The target was a peptidase MA-like domain-containing protein from Clostridiaceae.

Target sequence: MKTIEKYSCLLLLFLILFYGITKNEKQTTLQKLLAYDDINHWNIIEGVHSNVYYQKEKEYAKLIQRQADTYYMMIVKDFKWNKTQKIDFVLFETKETFSSSLLYEEEIPMGVYYNGVIAILSPNLWEEKKEDWQIKEEFLEKGPVVHEMIHFVVDDKTKGKCEQFLSEGIALYYEQKYTNFLWDIKENEKRINITKKQLKENFNQLDSSLAYWKSYEWVKKFVECYGEDVLQEALKQKGEKHY

The site was almost entirely helical and took in three stretches of the target: Glu59 to Lys77, Asp132 to Glu141, and Lys177 to Asn180. It mixed charged side chains with greasier ones, including Tyr71, Met74, Leu140 and Tyr178. The starting design was a 68-residue minibinder that faced this surface with its strands and a helix.

Starting binder: MDYEKKVGDRTYDTFFYWDEDGLVVVKIFLVDDDGEEIQLFRLEIEASVADLLPTVKKLFLDKVAEVE

The two are predicted to dock like this:
């Protein structure tokens, strides 16, 4: 090997190593959430299709892991989704930590999908002074796990390009399909006429319950007219577009 | 998801999921004093999405009654 070629190889290896080191400085969303509370140790329950990070509430972490694994393959089938990805959940055991980590100022949701991670507020904090069997029943009937998993899959499949109203409508449609649970609204509110354009452009200026219900209605009507396969192809096409 | 049943000092629970072939796998456990699950049954059933929860609940309760 010529001396010049030897030094060129070493320089190239150095540049590759240096480049790799600088690219690894960016924290994942999961790493940021786990690093926020450095006082307590994080434990993990590993499911077949899920990882659940928790501090002390192992029983509720197990409920999350099991509900996620229960519905995972049905979601994969219906969305024609790449099932090689496990879904990461973080169970937050105080409202303060949830609010600070996810920048919530007022109303704290039971769960939220954010940038590749699902955050769950401890079921103990959803309503006051319930017995354990009541909390488990509420988690089973109307907990956020399936809803947020659908947001995860829609976001992954569309590469972040799904409109908010459509993502919420799809999540509500499939949640109702899988668990029979649907957040209802008053009958007089159902008669209010909201256009797709208003949903797409003004989602956050509308009453939240109304916006969610009308998004569900839009998706339900779309599926009735065209079928779920057409909806899923439309999501795939959103993810494939570059310009 | 999970159903749970207590009979005397014994606790049973279940875990079920859709497999790759579209069948529902139903596992039924006896839970010991340490919270460890001893698998008593592993069943494969057909169910529609709408019928999943009531079917699994009935199956679980029937199997608990069988071993009691």
């Amino acid at each position: 090997m010529k001396t010049i070629e030897k030094y060129s190889c070493l320089l190239l290896l150095f540049l590759i190593l240096f480049y790799g080191i600088t690219k690894n400085e960016k924290q994942t969303t999961l790493q940021k959430l786990l690093a926020y509370d450095d006082i307590n140790h994080w434990n993990i329950i590993e499911g077949v299709h899920s990882n659940v990070y928790y501090q002390k509430e192992k029983e509720y972490a197990k409920l999350i892991q099991r509900q996620a694994d229960t519905y995972y393959m049905m979601i994969v089938k219906d969305f024609k989704w790449n099932k090689t990805q496990k879904i990461d959940f973080v169970l937050f055991e105080t409202k303060e930590t949830f609010s600070s980590s996810l920048l919530y100022e007022e109303e704290i949701p039971m769960g939220v999908y954010y940038n590749g991670v699902i955050a769950i507020l401890s079921p103990n904090l959803w309503e006051e002074k319930k017995e354990d069997w009541q909390i488990k029943e509420e988690f089973l009937e109307k907990g956020p796990v399936v809803h947020e998993m659908i947001h995860f899959v829609v976001d992954d499949k569309t590469k972040g390009k799904c409109e908010q109203f459509l993502s919420e409508g799809i999540a509500l449609y499939y949640e109702q399909k899988y668990t029979n649970f649907l957040w209802d609204i008053k009958e007089n509110e159902k008669r209010i006429n909201i256009t797709k354009k208003q949903l797409k452009e003004n989602f956050n200026q509308l009453d939240s319950s109304l916006a969610y219900w009308k998004s569900y209605e839009w998706v339900k009507k779309f599926v009735e007219c065209y079928g779920e396969d057409v909806l899923q192809e439309a999501l795939k096409q959103k993810g494939e577009k570059h310009y | 998801m999970d159903y749970e049943k207590k009979v005397g000092d014994r606790t049973y629970d279940t875990f079920f999921y859709w497999d790759e072939d579209g069948l529902v796998v139903v596992k039924i456990f006896l839970v010991d004093d340490d919270g460890e699950e001893i698998q008593l049954f592993r069943l494969e059933i057909e169910a529609s999405v709408a019928d999943l929860l009531p079917t699994v609940k009935k199956l679980f309760l029937d199997k608990v009654a069988e071993v009691e």

Every structure and binding effect described here came from computation, and none was measured. Each variant was made from, and compared with, the incumbent, the leading design at that point.

With p.Phe16Ile and p.Leu53Tyr in place, the binder was predicted to underperform the incumbent, which was still the starting design. Phe16, on the binder's second strand, had rested against target Thr70 and hydrogen-bonded to it through the backbone. Leu53, on the binder's helix, had only grazed target Tyr71. The variant could not be placed reliably on the target, and neither edit could be blamed individually.

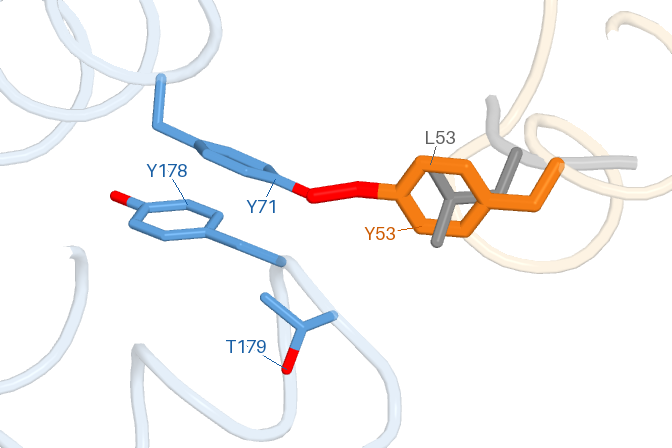
The p.Leu53Tyr edit with target Tyr71, Tyr178 and Thr179, showing the old side chain in gray, the new one in orange and target residues in blue. Here and below, any dashes link polar atoms that lie close in one sampled model; the text goes by what most predictions agree on, which may be fewer bonds.

Next to the incumbent, the p.Leu53Glu variant was predicted to bind worse. The light contact with target Tyr71 gave way to an uncertain binding mode. A carboxylate is costly to shield from water, and may have been a poor substitute for leucine beside an aromatic ring.

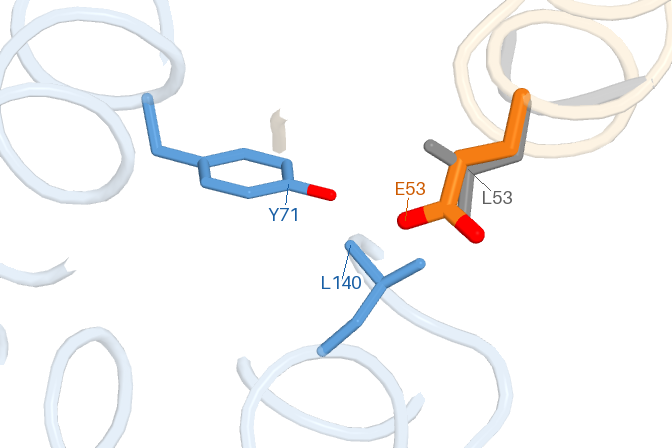
The p.Leu53Glu variant laid onto the earlier design's pose, with target Tyr71 and Leu140.

For this binder, p.Glu37Ile hindered binding in the prediction. Glu37, on the fourth strand, had formed salt bridges with target Lys62 and Arg66. Isoleucine could not pair with either charge, which probably explained why no dependable complex emerged.

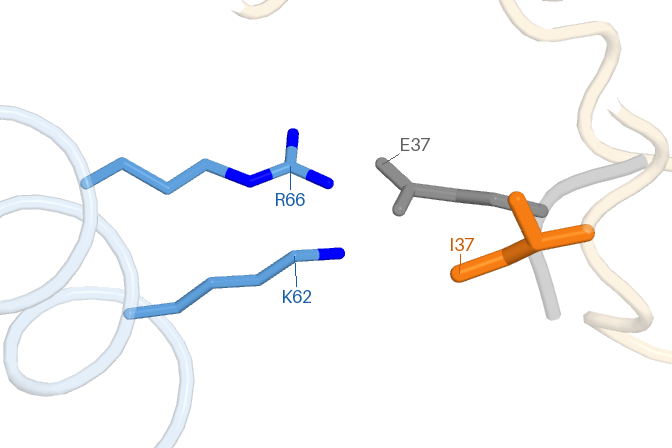
The p.Glu37Ile variant laid onto the earlier design's pose, with target Lys62 and Arg66.

Relative to the incumbent, p.Phe16Tyr with p.Glu37Gly made the modelled interaction weaker, and the binder's placement was unresolved. Tyrosine added a hydroxyl to the ring that had lain against target Thr70, while glycine removed the acid serving Lys62 and Arg66. Given the isoleucine result, losing that acid might have been enough, so the pair said little about tyrosine.

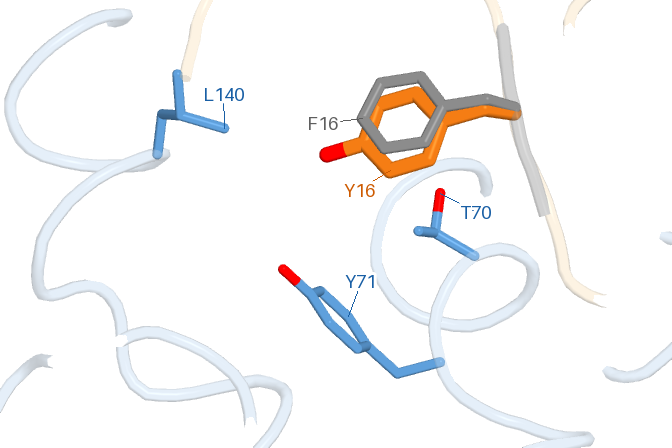
The p.Phe16Tyr edit laid onto the earlier design's pose, with target Thr70, Tyr71 and Leu140.

With p.Asp2Gly in place, the binder was predicted to outperform the incumbent, and the edit was kept. Asp2, on the first strand, had had no stable partner, and glycine merely brushed target Leu140. More changed elsewhere: binder Tyr3 gained contact with target Glu137, Trp18 with Tyr71, and Val49 with Thr179, while binder Asp13 lost its salt bridge to Arg66. Removing a charge and freeing the backbone may have let the binder settle differently.

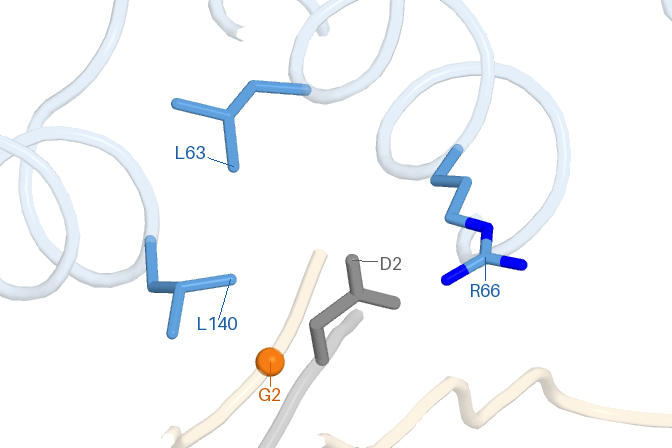
The p.Asp2Gly edit with target Leu63, Arg66 and Leu140.

Next to the new incumbent, the p.Leu53Thr variant was expected to bind less well. Leu53 had by then come to lie against target Glu141, whereas the threonine variant had no trustworthy docked position. Threonine is shorter, more polar and less suited to a helix, and any of these could have mattered.

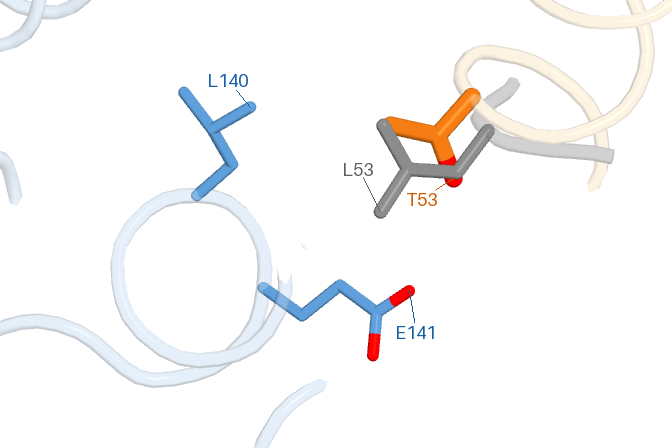
The p.Leu53Thr edit with target Leu140 and Glu141.

For this binder, p.Val49Pro helped predicted binding and was carried forward. Val49, near the start of the binder's helix, had touched the target from Lys177 through Asn180. Proline retained only Tyr178, and binder Trp18 lost contact with target Tyr71, so the contacts did not explain the gain. Proline often suits the first turn of a helix and may have steadied it.

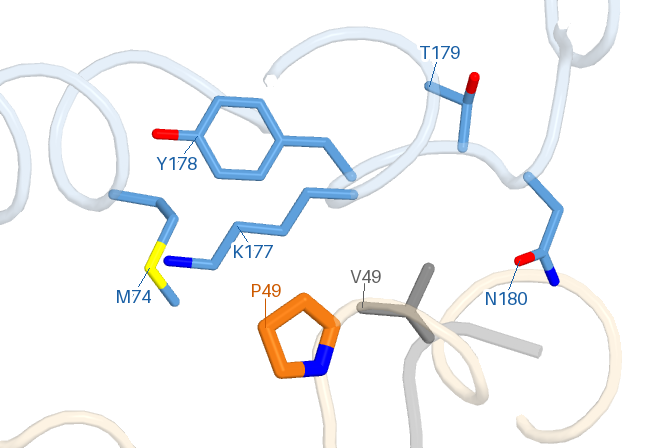
The p.Val49Pro edit with target Met74, Lys177, Tyr178, Thr179 and Asn180.

Relative to the incumbent, p.Glu37Trp with p.Pro49Trp made the computed interaction much weaker. One edit removed the salt bridges to target Lys62 and Arg66, and the other put a large indole where compact proline had met Tyr178. No credible arrangement of the complex remained. Lost charge pairing and crowding were both plausible causes, but they could not be separated.

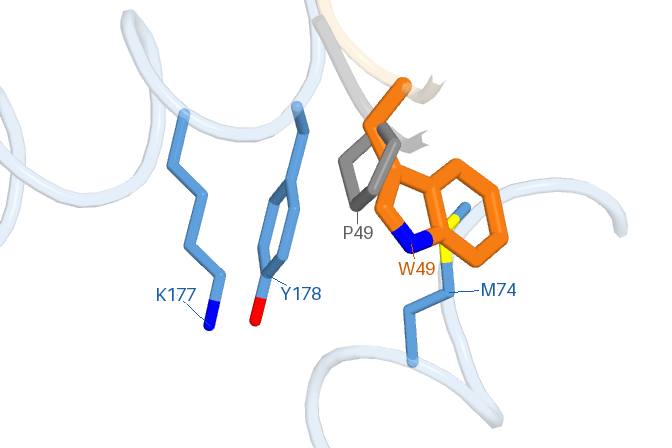
The p.Pro49Trp edit with target Met74, Lys177 and Tyr178.

With p.Phe15Arg and p.Trp18Phe in place, the binder was predicted to fall far short of the incumbent. On the second strand, Phe15 had leaned on target Arg66 and Asp69, while Trp18 had contacted Met74 and shared a main-chain hydrogen bond with Thr70. The variant's position on the target was unclear. Arginine brought a positive charge toward Arg66 and phenylalanine offered less surface than tryptophan, though this pair alone could not show which mattered.

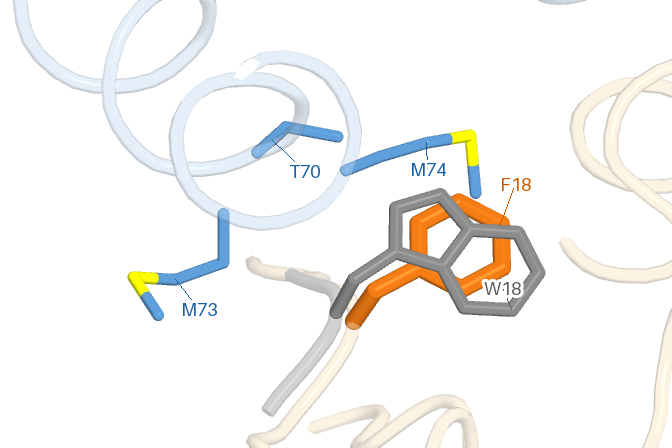
The p.Trp18Phe edit with target Thr70, Met73 and Met74.

Next to the incumbent, the p.Leu53Ile variant bound worse in the model. Leucine had nestled against target Leu140 and Glu141, but isoleucine only skimmed Tyr71. Binder Tyr3 also lost contact with target Glu137. The return of the Asp13 salt bridge to target Arg66, and relief of a like-charge approach between binder Glu4 and target Asp132, did not compensate. Because leucine and isoleucine are isomers, shape seemed to matter here as well as hydrophobicity.

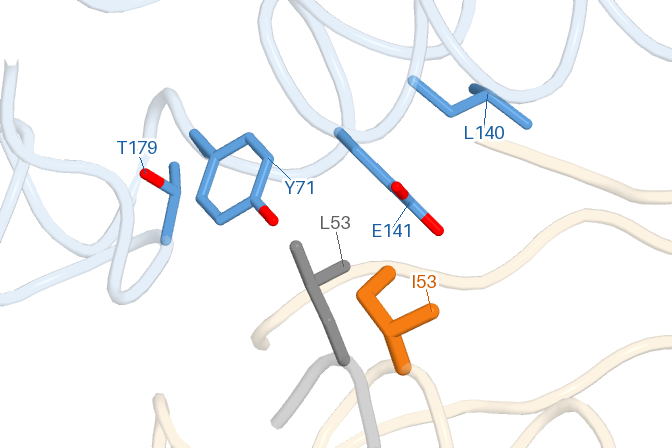
The p.Leu53Ile edit with target Tyr71, Leu140, Glu141 and Thr179.

For this binder, p.Leu53Arg was predicted to hinder binding. In place of leucine's packing, arginine hydrogen-bonded to target Tyr71 and to the backbone of Leu140 and Glu141, and reached Thr179. Binder Met1 picked up contacts with target Arg66, Thr70 and Leu140, and Glu4 moved clear of Asp132, but binder Tyr3 lost both Glu137 and Leu140. The new hydrogen bonds apparently did not repay the lost packing and the cost of drawing a charge out of water.

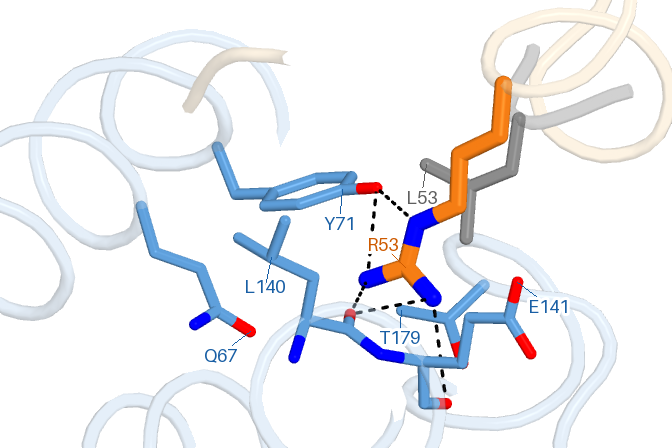
The p.Leu53Arg edit with target Gln67, Tyr71, Leu140, Glu141 and Thr179.

Relative to the incumbent, p.Trp18Phe on its own made the predicted interaction weaker. Phenylalanine preserved the main-chain bond to target Thr70 and the contact with Met74, and added Tyr71, while binder Pro49 also reached Met74. These contacts gave no clear reason for the decline, although the larger indole may have fitted better. The earlier pairing with p.Phe15Arg had fared much worse than the same incumbent, suggesting that the arginine had done harm of its own.

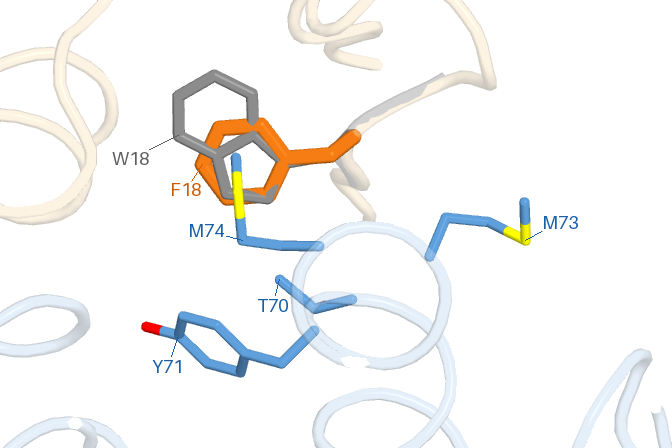
The p.Trp18Phe edit with target Thr70, Tyr71, Met73 and Met74.

With p.Ala50Gly and p.Val67Leu in place, the binder was predicted to outperform the incumbent by a wide margin, and both edits were kept. Ala50 had sat at the fringe of target Lys177 and Asn180, whereas glycine formed a backbone-to-backbone hydrogen bond with Lys177. Binder Glu20 also gained contact with target Met73. Position 67, at the helix's far end, had no lasting target contact with either side chain. Losing the alanine methyl may have let the backbones approach, but an effect of Leu67 on the binder's fold could not be excluded.

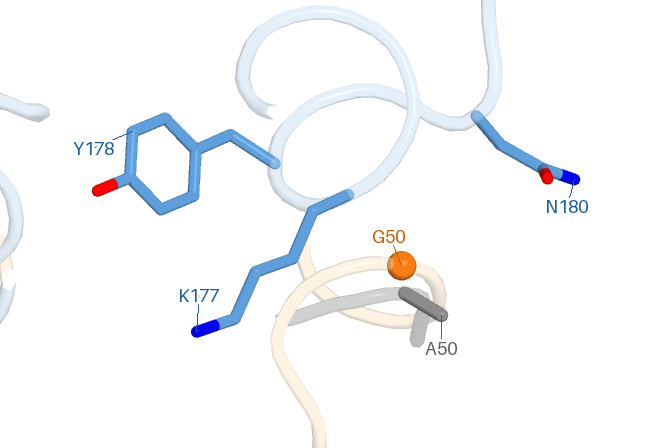
The p.Ala50Gly edit with target Lys177, Tyr178 and Asn180.

Next to that incumbent, the variant carrying p.Asp13Glu and p.Tyr17Pro was predicted to bind far worse and could not be positioned with any certainty. Asp13 had held no consistent target contact, while Tyr17 had lain against target Thr70. Proline lacks an amide hydrogen and tends to disrupt strands, so it was the likelier culprit, between two residues whose backbones bonded to Thr70. It was not tested alone.

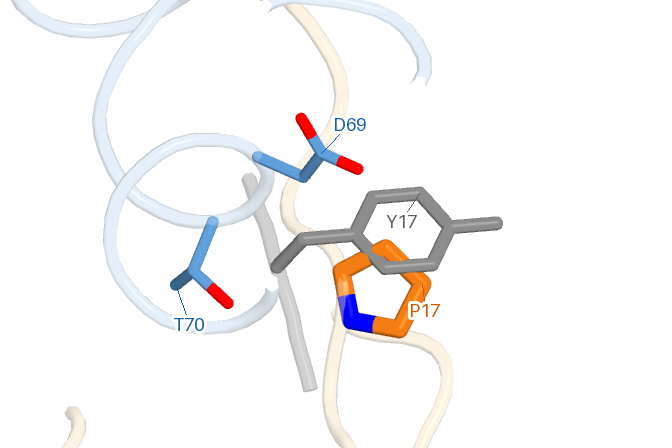
The p.Tyr17Pro edit with target Asp69 and Thr70.

For this binder, p.Asp13Glu with p.Lys57Arg hindered computed binding. Glu13 came only fleetingly within reach of target Lys62 and Arg66, and Arg57, on the helix, kept lysine's salt bridge to target Glu137. Binder Met1 gained contact with target Lys62. Both edits conserved charge, and the contacts left the decline unexplained. This variant did retain a defined complex, which added to the suspicion of Pro17 in the previous one.

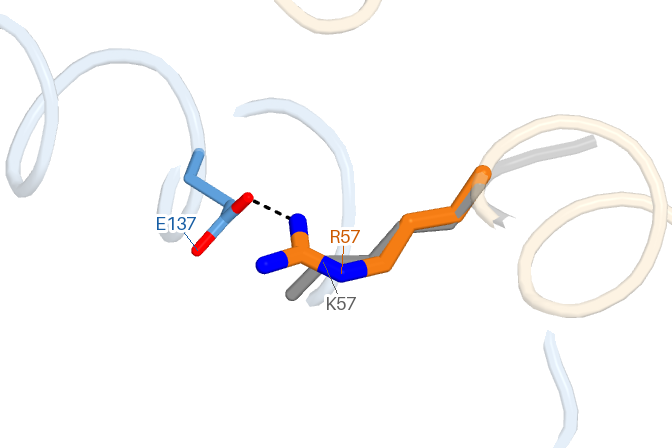
The p.Lys57Arg edit with target Glu137.

The best design overall carried p.Asp2Gly, p.Val49Pro, p.Ala50Gly and p.Val67Leu. It was predicted to bind far better than the starting design, with a confidently modelled interface.

Final binder: MGYEKKVGDRTYDTFFYWDEDGLVVVKIFLVDDDGEEIQLFRLEIEASPGDLLPTVKKLFLDKVAELE

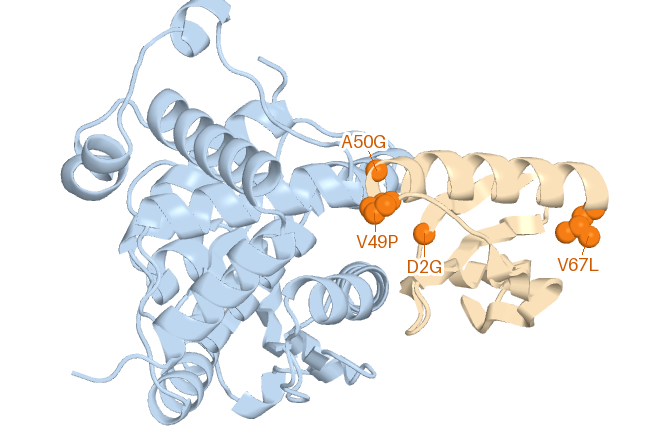
The whole final complex, with the target in pale blue, the binder in pale orange and the side chains that differed from the start as orange spheres.

The predictions favored an intact aromatic strand from binder Phe15 to Trp18, laid across target Arg66, Asp69, Thr70, Tyr71 and Met74, with backbone hydrogen bonds to Thr70 and tryptophan preferred over phenylalanine at 18. They favored an acid at binder position 37 facing target Lys62 and Arg66, and leucine at 53 near Leu140 and Glu141, where no replacement tried did as well. Compact residues suited the start of the helix: Pro49 against target Tyr178 and, as part of a paired edit, Gly50 bonded to the Lys177 backbone. Glycine was preferred to aspartate at 2. The final model also set binder Tyr3 against target Glu137, Leu140 and Glu141, and paired binder Glu4 with Lys136 and Lys57 with Glu137.

The predictions argued against removing the acid at 37 or putting charged or beta-branched side chains at 53. On the weaker evidence of paired edits, they also discouraged arginine at 15, proline at 17 and a bulky residue at 49.